# A helical minibinder against an enterococcal PTS subunit IIA

The target is subunit IIA of a PTS sugar transporter from Enterococcus, or possibly one domain of it. Its site combines a helical face rich in aliphatic side chains with loops carrying aromatic, hydrophobic and charged residues. All structures and binding outcomes here are predictions, with no experimental measurements behind them.

Target sequence: MTLFRKDGIFLIEDEHVKTSQEVFEIIGEKLISLGIVGDEFIEAIKERESKYPTGLETQPFAIAIPHTEVDCVNESCLIFVKSKTPIEFFEMVNNDKILEVNYLFFIIIKDREKQVSVIQDILEIATNEAKMVAINEAEDVNQIYEIIIG

Starting binder: SKEKKKQIKKLEELLKELPNTEHVDAILTPVFVFMDLNGLAKEYAEADDKYFKEVDEAKKEAGDDEEKLEKLIKKANKKNAKTLMKLLKKLQ

In silico complex, binder last:
């Protein structure tokens, strides 16, 4: 069973959203509203990303895997975001390299021991060219969800 | 390649910080991702399992003694860092 949620697939179509900080505010408010995380999530994930970037230069497209240590996680899940225009993320190994990222996988987990398997699930999707091309072409969240779980 | 060797060097620098950090997962995530993309996911998982077992044993041994727990966790982190650096060298 996957940790991806159908109600955890989001589209950002506002072309004025350009920074990871802006995305964290938009998506963080949605996750708080859904009861998935507590109020401290937005500040925590902003701080964590600034110190430990999560951009990955995968093929066919770069991704980000934002995450933080939050004690108020109510249910472990993976959240997917597709942005119409690229979002700037720093690369996680070469922290001075800026990546243009349209696909974000938020890791929301309670159990640190499961983080490895969660990242493997994400990378299996992110490096699957057929899936990523289909996600790039998809027009709605239901299409994206079906591609991710298929 | 030159890029891969540069990445390994930076990952080794991160691993040297592992014993002294409160943000263990922030150090370990890029190491795992790099190893997984280069075919060493199983080896990482074995090291990670040993690490978590040592952390669990440290908690049981220290009990309520926070100073003892900190020392034992630092030792576990140092041991894990050495294992992971050895695995990274296999990719050079």
């Amino acid at each position: 069973m996957t940790l991806f949620r159908k109600d955890g697939i989001f589209l950002i179509e506002d072309e004025h959203v350009k920074t990871s900080q802006e995305v964290f505010e938009i998506i963080g408010e949605k996750l708080i509203s859904l009861g998935i995380v507590g109020d401290e999530f937005i500040e925590a994930i902003k701080e964590r990303e600034s110190k430990y970037p999560t951009g990955l230069e995968t093929q066919p497209f770069a991704i980000a895997i934002p995450h933080t240590e939050v004690d108020c996680v109510n249910e472990s899940c993976l959240i997917f975001v597709k942005s119409k225009t690229p979002i700037e993320f720093f690369e996680m190994v070469n922290n001075d390299k800026i990546l243009e990222v349209n696909y974000l996988f938020f890791i929301i987990i309670k159990d640190r021991e499961k983080q490895v398997s969660v990242i493997q699930d994400i990378l299996e999707i992110a490096t699957n060219e057929a899936k990523m091309v289909a996600i790039n072409e998809a027009e709605d969240v239901n299409q994206i969800y079906e591609i991710i779980i298929g | 390649s030159k890029e891969k060797k540069k990445q390994i060097k930076k990952l080794e620098e991160l691993l040297k910080e592992l014993p002294n950090t409160e943000h263990v997962d922030a150090i370990l995530t890029p190491v795992f991702v790099f190893m997984d993309l280069n075919g060493l996911a199983k080896e990482y998982a074995e090291a990670d399992d040993k690490y978590f077992k040592e952390v669990d044993e440290a908690k049981k041994e220290a009990g309520d003694d926070e100073e003892k727990l900190e020392k034992l966790i630092k030792k576990a982190n140092k041991k894990n860092a050495k294992t992971l650096m050895k695995l990274l060298k296999k990719l050079q």

Binder helix 1 lies against target V93 and N94, helix 2 runs across Y52, M92 and the face around I119, and helix 3 reaches R112. Each variant is compared with the baseline, the best design so far. Mutations are always in the binder.

## Helix 2 and its neighbors

P30M replaces a helix 2 proline that rests on target M92. The mutant's predicted binding is greatly diminished. M30 reaches target Y52 as well as M92, but the pose shifts, and binder K10 and D25 lose their polar links to target N94 and R48. These contacts alone do not establish why the drop is so large.

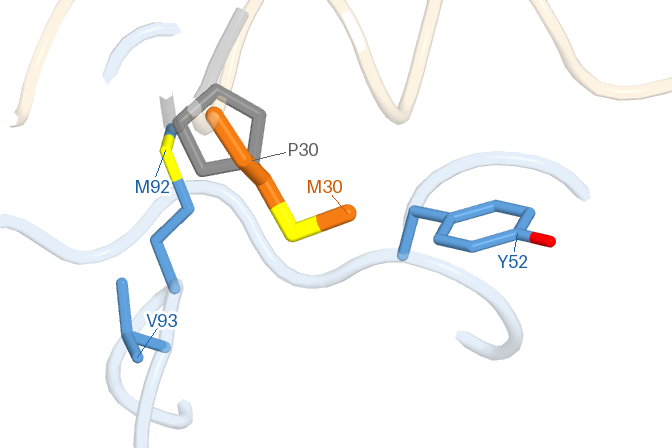
P30M near target Y52, M92 and V93, with the old side chain gray, the new one orange and target residues blue. Here and below, any dashes link polar atoms that lie close in one sampled model; the text counts only contacts that most of the models share.

L37E changes a helix 2 leucine that grazes target L123 and T127. For this variant, predicted affinity falls. E37 finds no stable partner, and although binder T29 gains target I119, binder L11 loses V93. A carboxylate probably suits this largely nonpolar edge poorly.

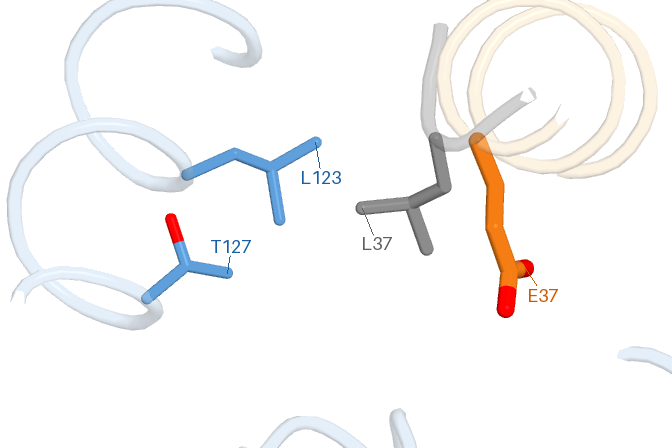
L37E with target L123 and T127.

The next variant combines D25G, L28V, D48H and F52D. In helix 2, D25 forms a salt bridge with target R48, lies against R112 and sits near the like-charged E69, while L28 brushes R112. In helix 3, D48 skims target R112 and V116, and F52 leans on R112 and E113. Seemingly, the variant's computed affinity is far lower. No reliable pose emerges. Stripping the surroundings of R112 may be the cause, but no single mutation can be blamed.

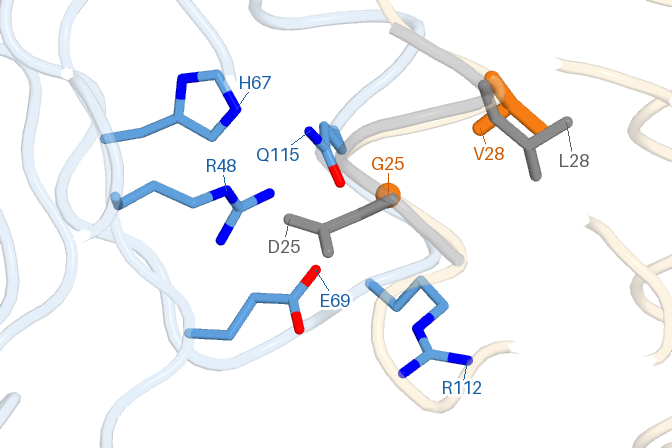
D25G and L28V with target R48, H67, E69, R112 and Q115.

## Helix 1 and the target's loops

K10L replaces a helix 1 lysine that touches target V93 and N94 and hydrogen-bonds to the latter. As far as predicted binding goes, it is neutral, and the baseline stands. L10 keeps the packing without the hydrogen bond, and the bridge from binder D25 to target R48 also disappears. Neither polar link appears essential.

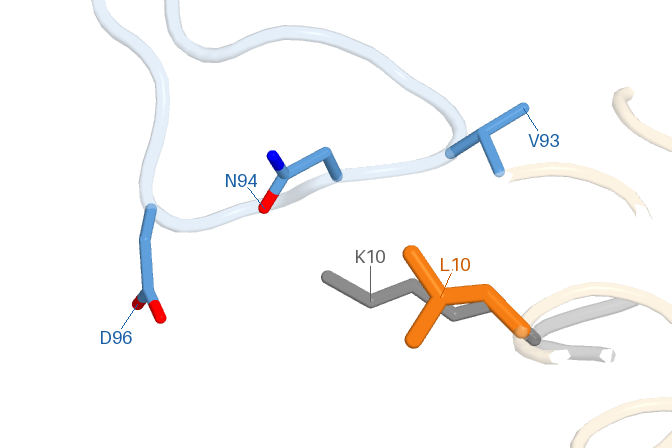
K10L with target V93, N94 and D96.

T29P alters a helix 2 threonine that contacts target M92 and hydrogen-bonds to Q115. The mutant's predicted binding is diminished. P29 sits against target H67, Q115 and I119, while the backbone of binder D25 gains hydrogen bonds to H67 and Q115, and binder A26 meets R48. These gains apparently cannot offset losing the threonine hydroxyl and M92 contact, or the possible strain of consecutive prolines.

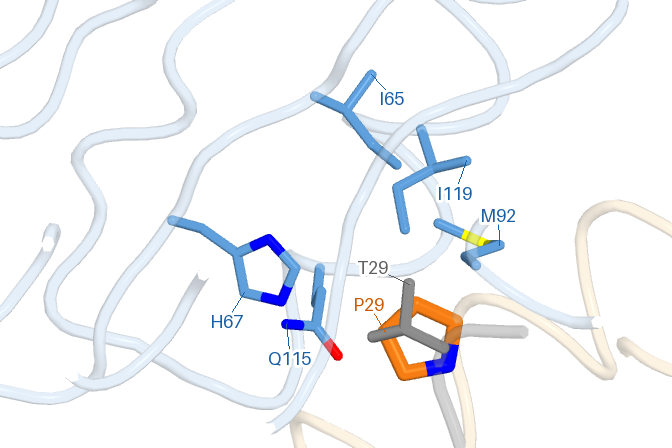
T29P with target I65, H67, M92, Q115 and I119.

K10Q, T21V, D25E and A26W come together. Binder K10 hydrogen-bonds to target N94 and D25 pairs with R48, while A26 rests on Y52 and the loop residue T21 just reaches it. For this variant, predicted affinity falls. Q10 keeps only its packing, and V21 still grazes Y52. E25 loses R48 and R112 but stays near the negative E69. W26 covers R48 and Y52, and binder I27 replaces H23 against Y52. Uncompensated repulsion or crowding could be responsible, though neither is isolated.

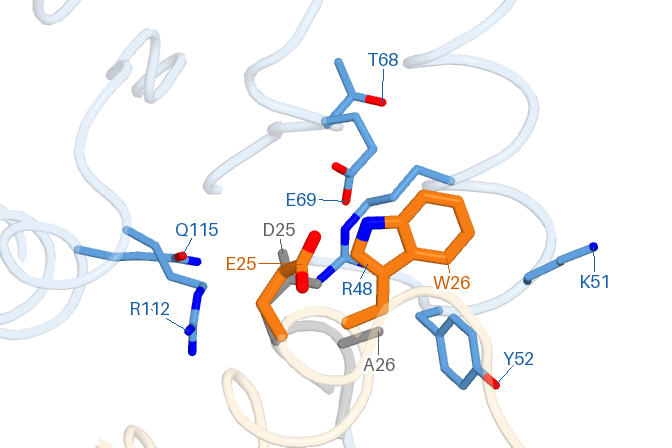
D25E and A26W with target R48, Y52, E69, R112 and nearby residues.

Q7K changes a helix 1 glutamine lying against target V93. Seemingly, the variant's computed affinity is higher, and it becomes the baseline. K7 retains V93 and adds a salt bridge to target E91. Lysine likely suits this spot because its aliphatic stem covers the valine while its charged tip reaches the glutamate.

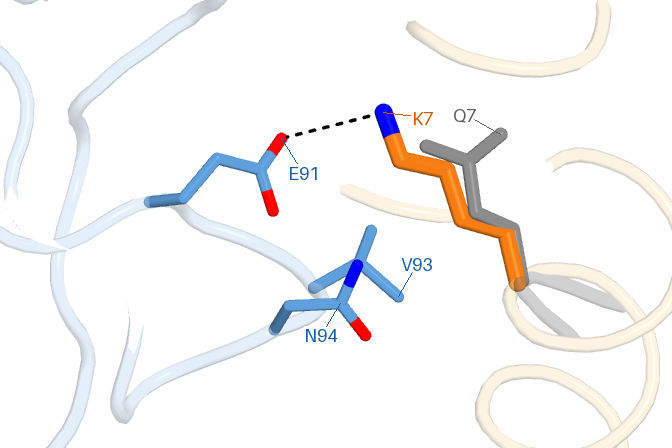
Q7K with target E91, V93 and N94.

P30M is now tried with K7 in place, again replacing the proline on target M92. As far as predicted binding goes, it is neutral here and is not kept. M30 again touches target Y52 and M92. Binder V33 takes over from T29 on M92, K10 hydrogen-bonds to the V93 backbone, and D25 loses R48. The earlier penalty thus seems to depend on context, perhaps because K7 helps hold the pose.

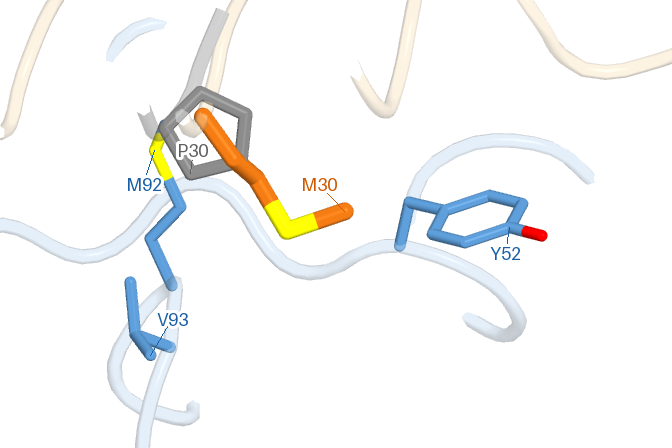
P30M in the K7 background, with target Y52, M92 and V93.

The next variant carries E3N, L11N, P30V and D48W. In this baseline, binder E3 lightly touches target N94 and K97, L11 sits on V93, P30 on M92, and D48 grazes V116. The mutant's predicted binding is greatly diminished. Its placement on the target is too uncertain to assign contacts. A polar residue facing V93 or a bulky one beside V116 might be at fault, but the effects cannot be separated.

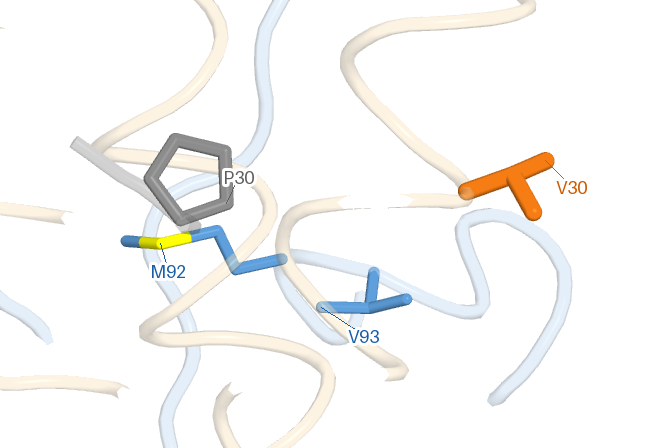
P30V, with the variant laid onto the baseline's pose, beside target M92 and V93.

H23N changes a histidine in the loop before helix 2, where it lies on target Y52. For this variant, predicted affinity rises, making it the new baseline. N23 keeps Y52 and hydrogen-bonds to target E69, while binder D25 gains hydrogen bonds to H67 and Q115. The compact amide probably fits this polar corner better, donating to E69 and letting its neighbor settle in.

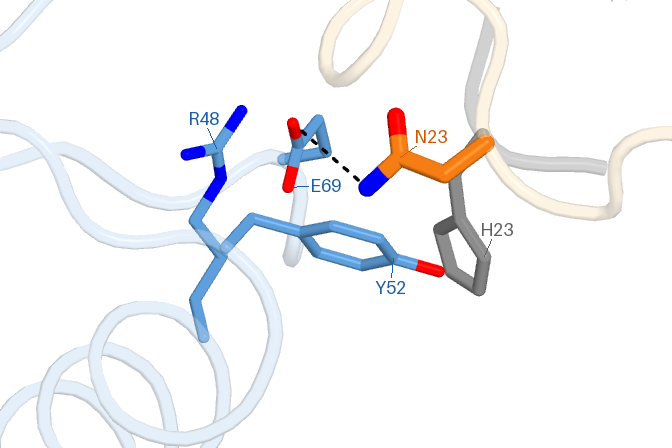
H23N with target R48, Y52 and E69.

## The face around V116 and Q120

A41S changes a helix 3 alanine at the fringe of target Q120. Seemingly, the variant's computed affinity is about the same, so the baseline stays. S41 hydrogen-bonds to Q120, but that bond may do little more than replace one to water.

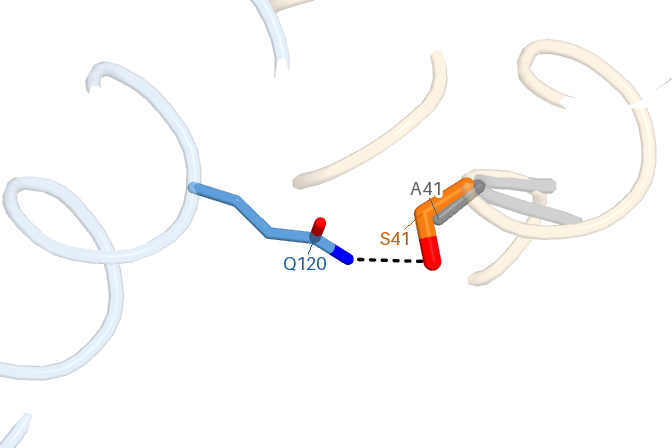
A41S with target Q120.

A41S returns alongside F32Y, D49A and F52M. Binder F32, in helix 2, covers target V116, I119 and Q120. In helix 3, A41 grazes Q120, D49 has no lasting partner and F52 now rests on E113. As far as predicted binding goes, the set is beneficial, and all four mutations enter the baseline.

Y32 touches only V116, S41 makes a backbone hydrogen bond with Q120, A49 stays clear of the target and M52 lies along R112. Binder L37 gains target T58, N23 leaves Y52, and D25 trades R48 and H67 for packing and a salt bridge with R112. Better enclosure of R112 may explain the gain. A41S alone was neutral, and the other mutations cannot be credited individually.

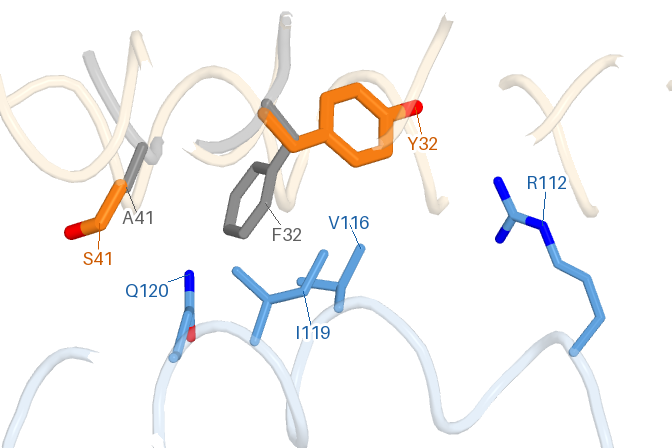
F32Y and A41S with target R112, V116, I119 and Q120.

Y32L replaces the new tyrosine on target V116. The mutant's predicted binding is preserved, and Y32 stays. L32 spans V116, I119 and Q120, but binder Y44 loses Q120. Binder N23 regains target Y52, and D25 regains R48 and H67 while losing its packing on R112. These exchanges may cancel, and an aromatic ring seems unnecessary at position 32.

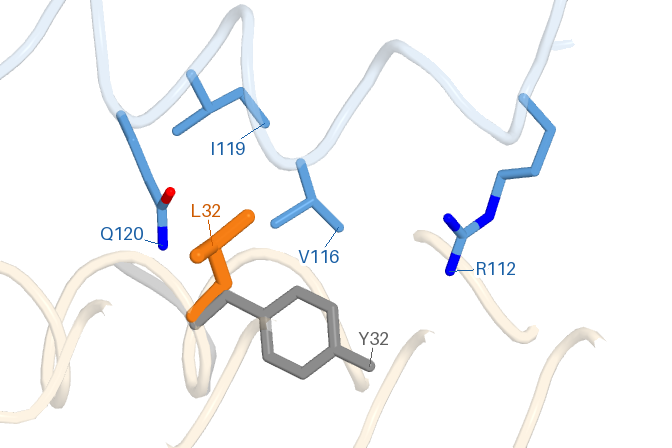
Y32L with target R112, V116, I119 and Q120.

V33Y enlarges a helix 2 valine that touches target L56. For this variant, predicted affinity stays level, and V33 is retained. Y33 spreads over target L56, I65, M92, I119 and L123. However, binder T29 loses M92, and D25 swings from R112 toward R48, H67 and the like-charged E69. There is room for the ring, but its packing may come at its neighbors' expense.

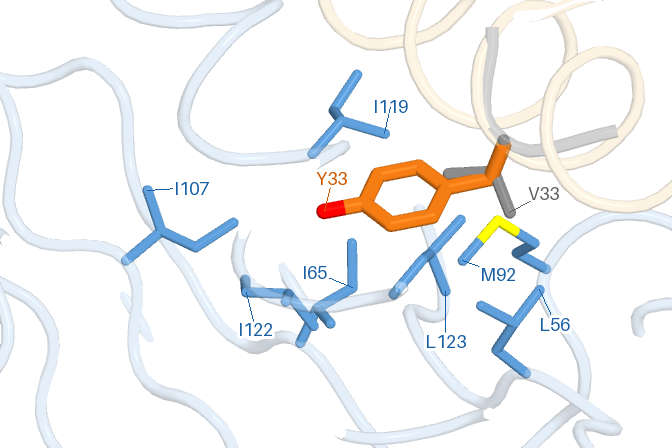
V33Y with target L56, I65, M92, I119, L123 and nearby residues.

Y44Q replaces a helix 3 tyrosine that lies across target V116 and Q120 and hydrogen-bonds to Q120. Seemingly, the variant's computed affinity is lower. Q44 keeps the hydrogen bond but loses the packing, and binder D25 again leaves R112 for R48, H67 and the vicinity of E69. Since that shift was tolerated with V33Y, the missing ring is the likelier cause.

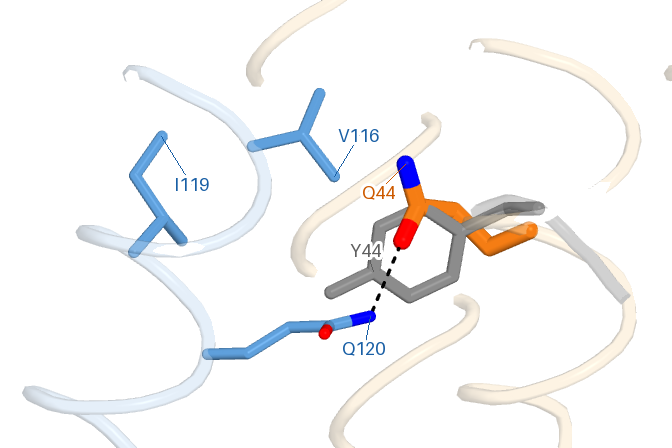
Y44Q with target V116, I119 and Q120.

## What the target wants

The best design carries Q7K, H23N, F32Y, A41S, D49A and F52M. Its interface is confidently modelled, and its predicted binding is far better than the starting binder's.

Final binder: SKEKKKKIKKLEELLKELPNTENVDAILTPVYVFMDLNGLSKEYAEADAKYMKEVDEAKKEAGDDEEKLEKLIKKANKKNAKTLMKLLKKLQ

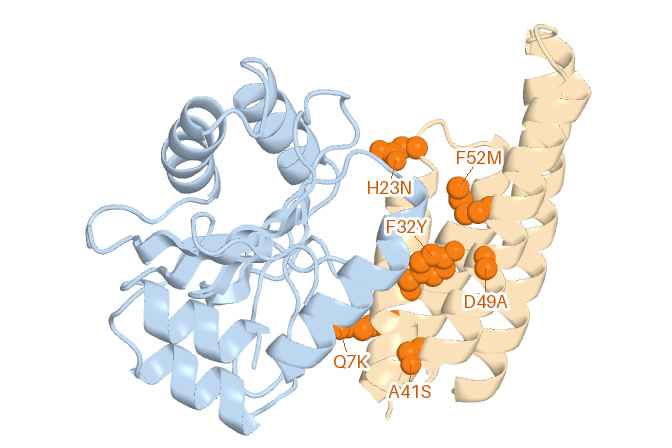
The final complex, with the target pale blue, the binder pale orange and side chains that differ from the start as orange spheres.

On helix 1, the predictions favor lysine at binder position 7, pairing with target E91 and covering V93 alongside K10 and L11. In the following loop, they favor asparagine at 23 as a donor to target E69.

On helix 2, they favor threonine at 29 against target M92 and Q115, and leucine at 37 beside T58 and L123. Proline at 30 is the safer choice over methionine. Position 32 accepts tyrosine or leucine on target V116, and 33 accepts valine or tyrosine on L56.

On helix 3, they favor tyrosine at 44 across target V116 and Q120. Binder D25, D48 and M52 surround target R112 with negative charge and flexible packing, although none was tested alone.

The predictions argue against proline at 29, glutamate at 37, giving up the ring at 44 and, less certainly, changing the partners of target R112 or V93 wholesale. An added hydrogen bond or broader packing does not by itself improve predicted binding.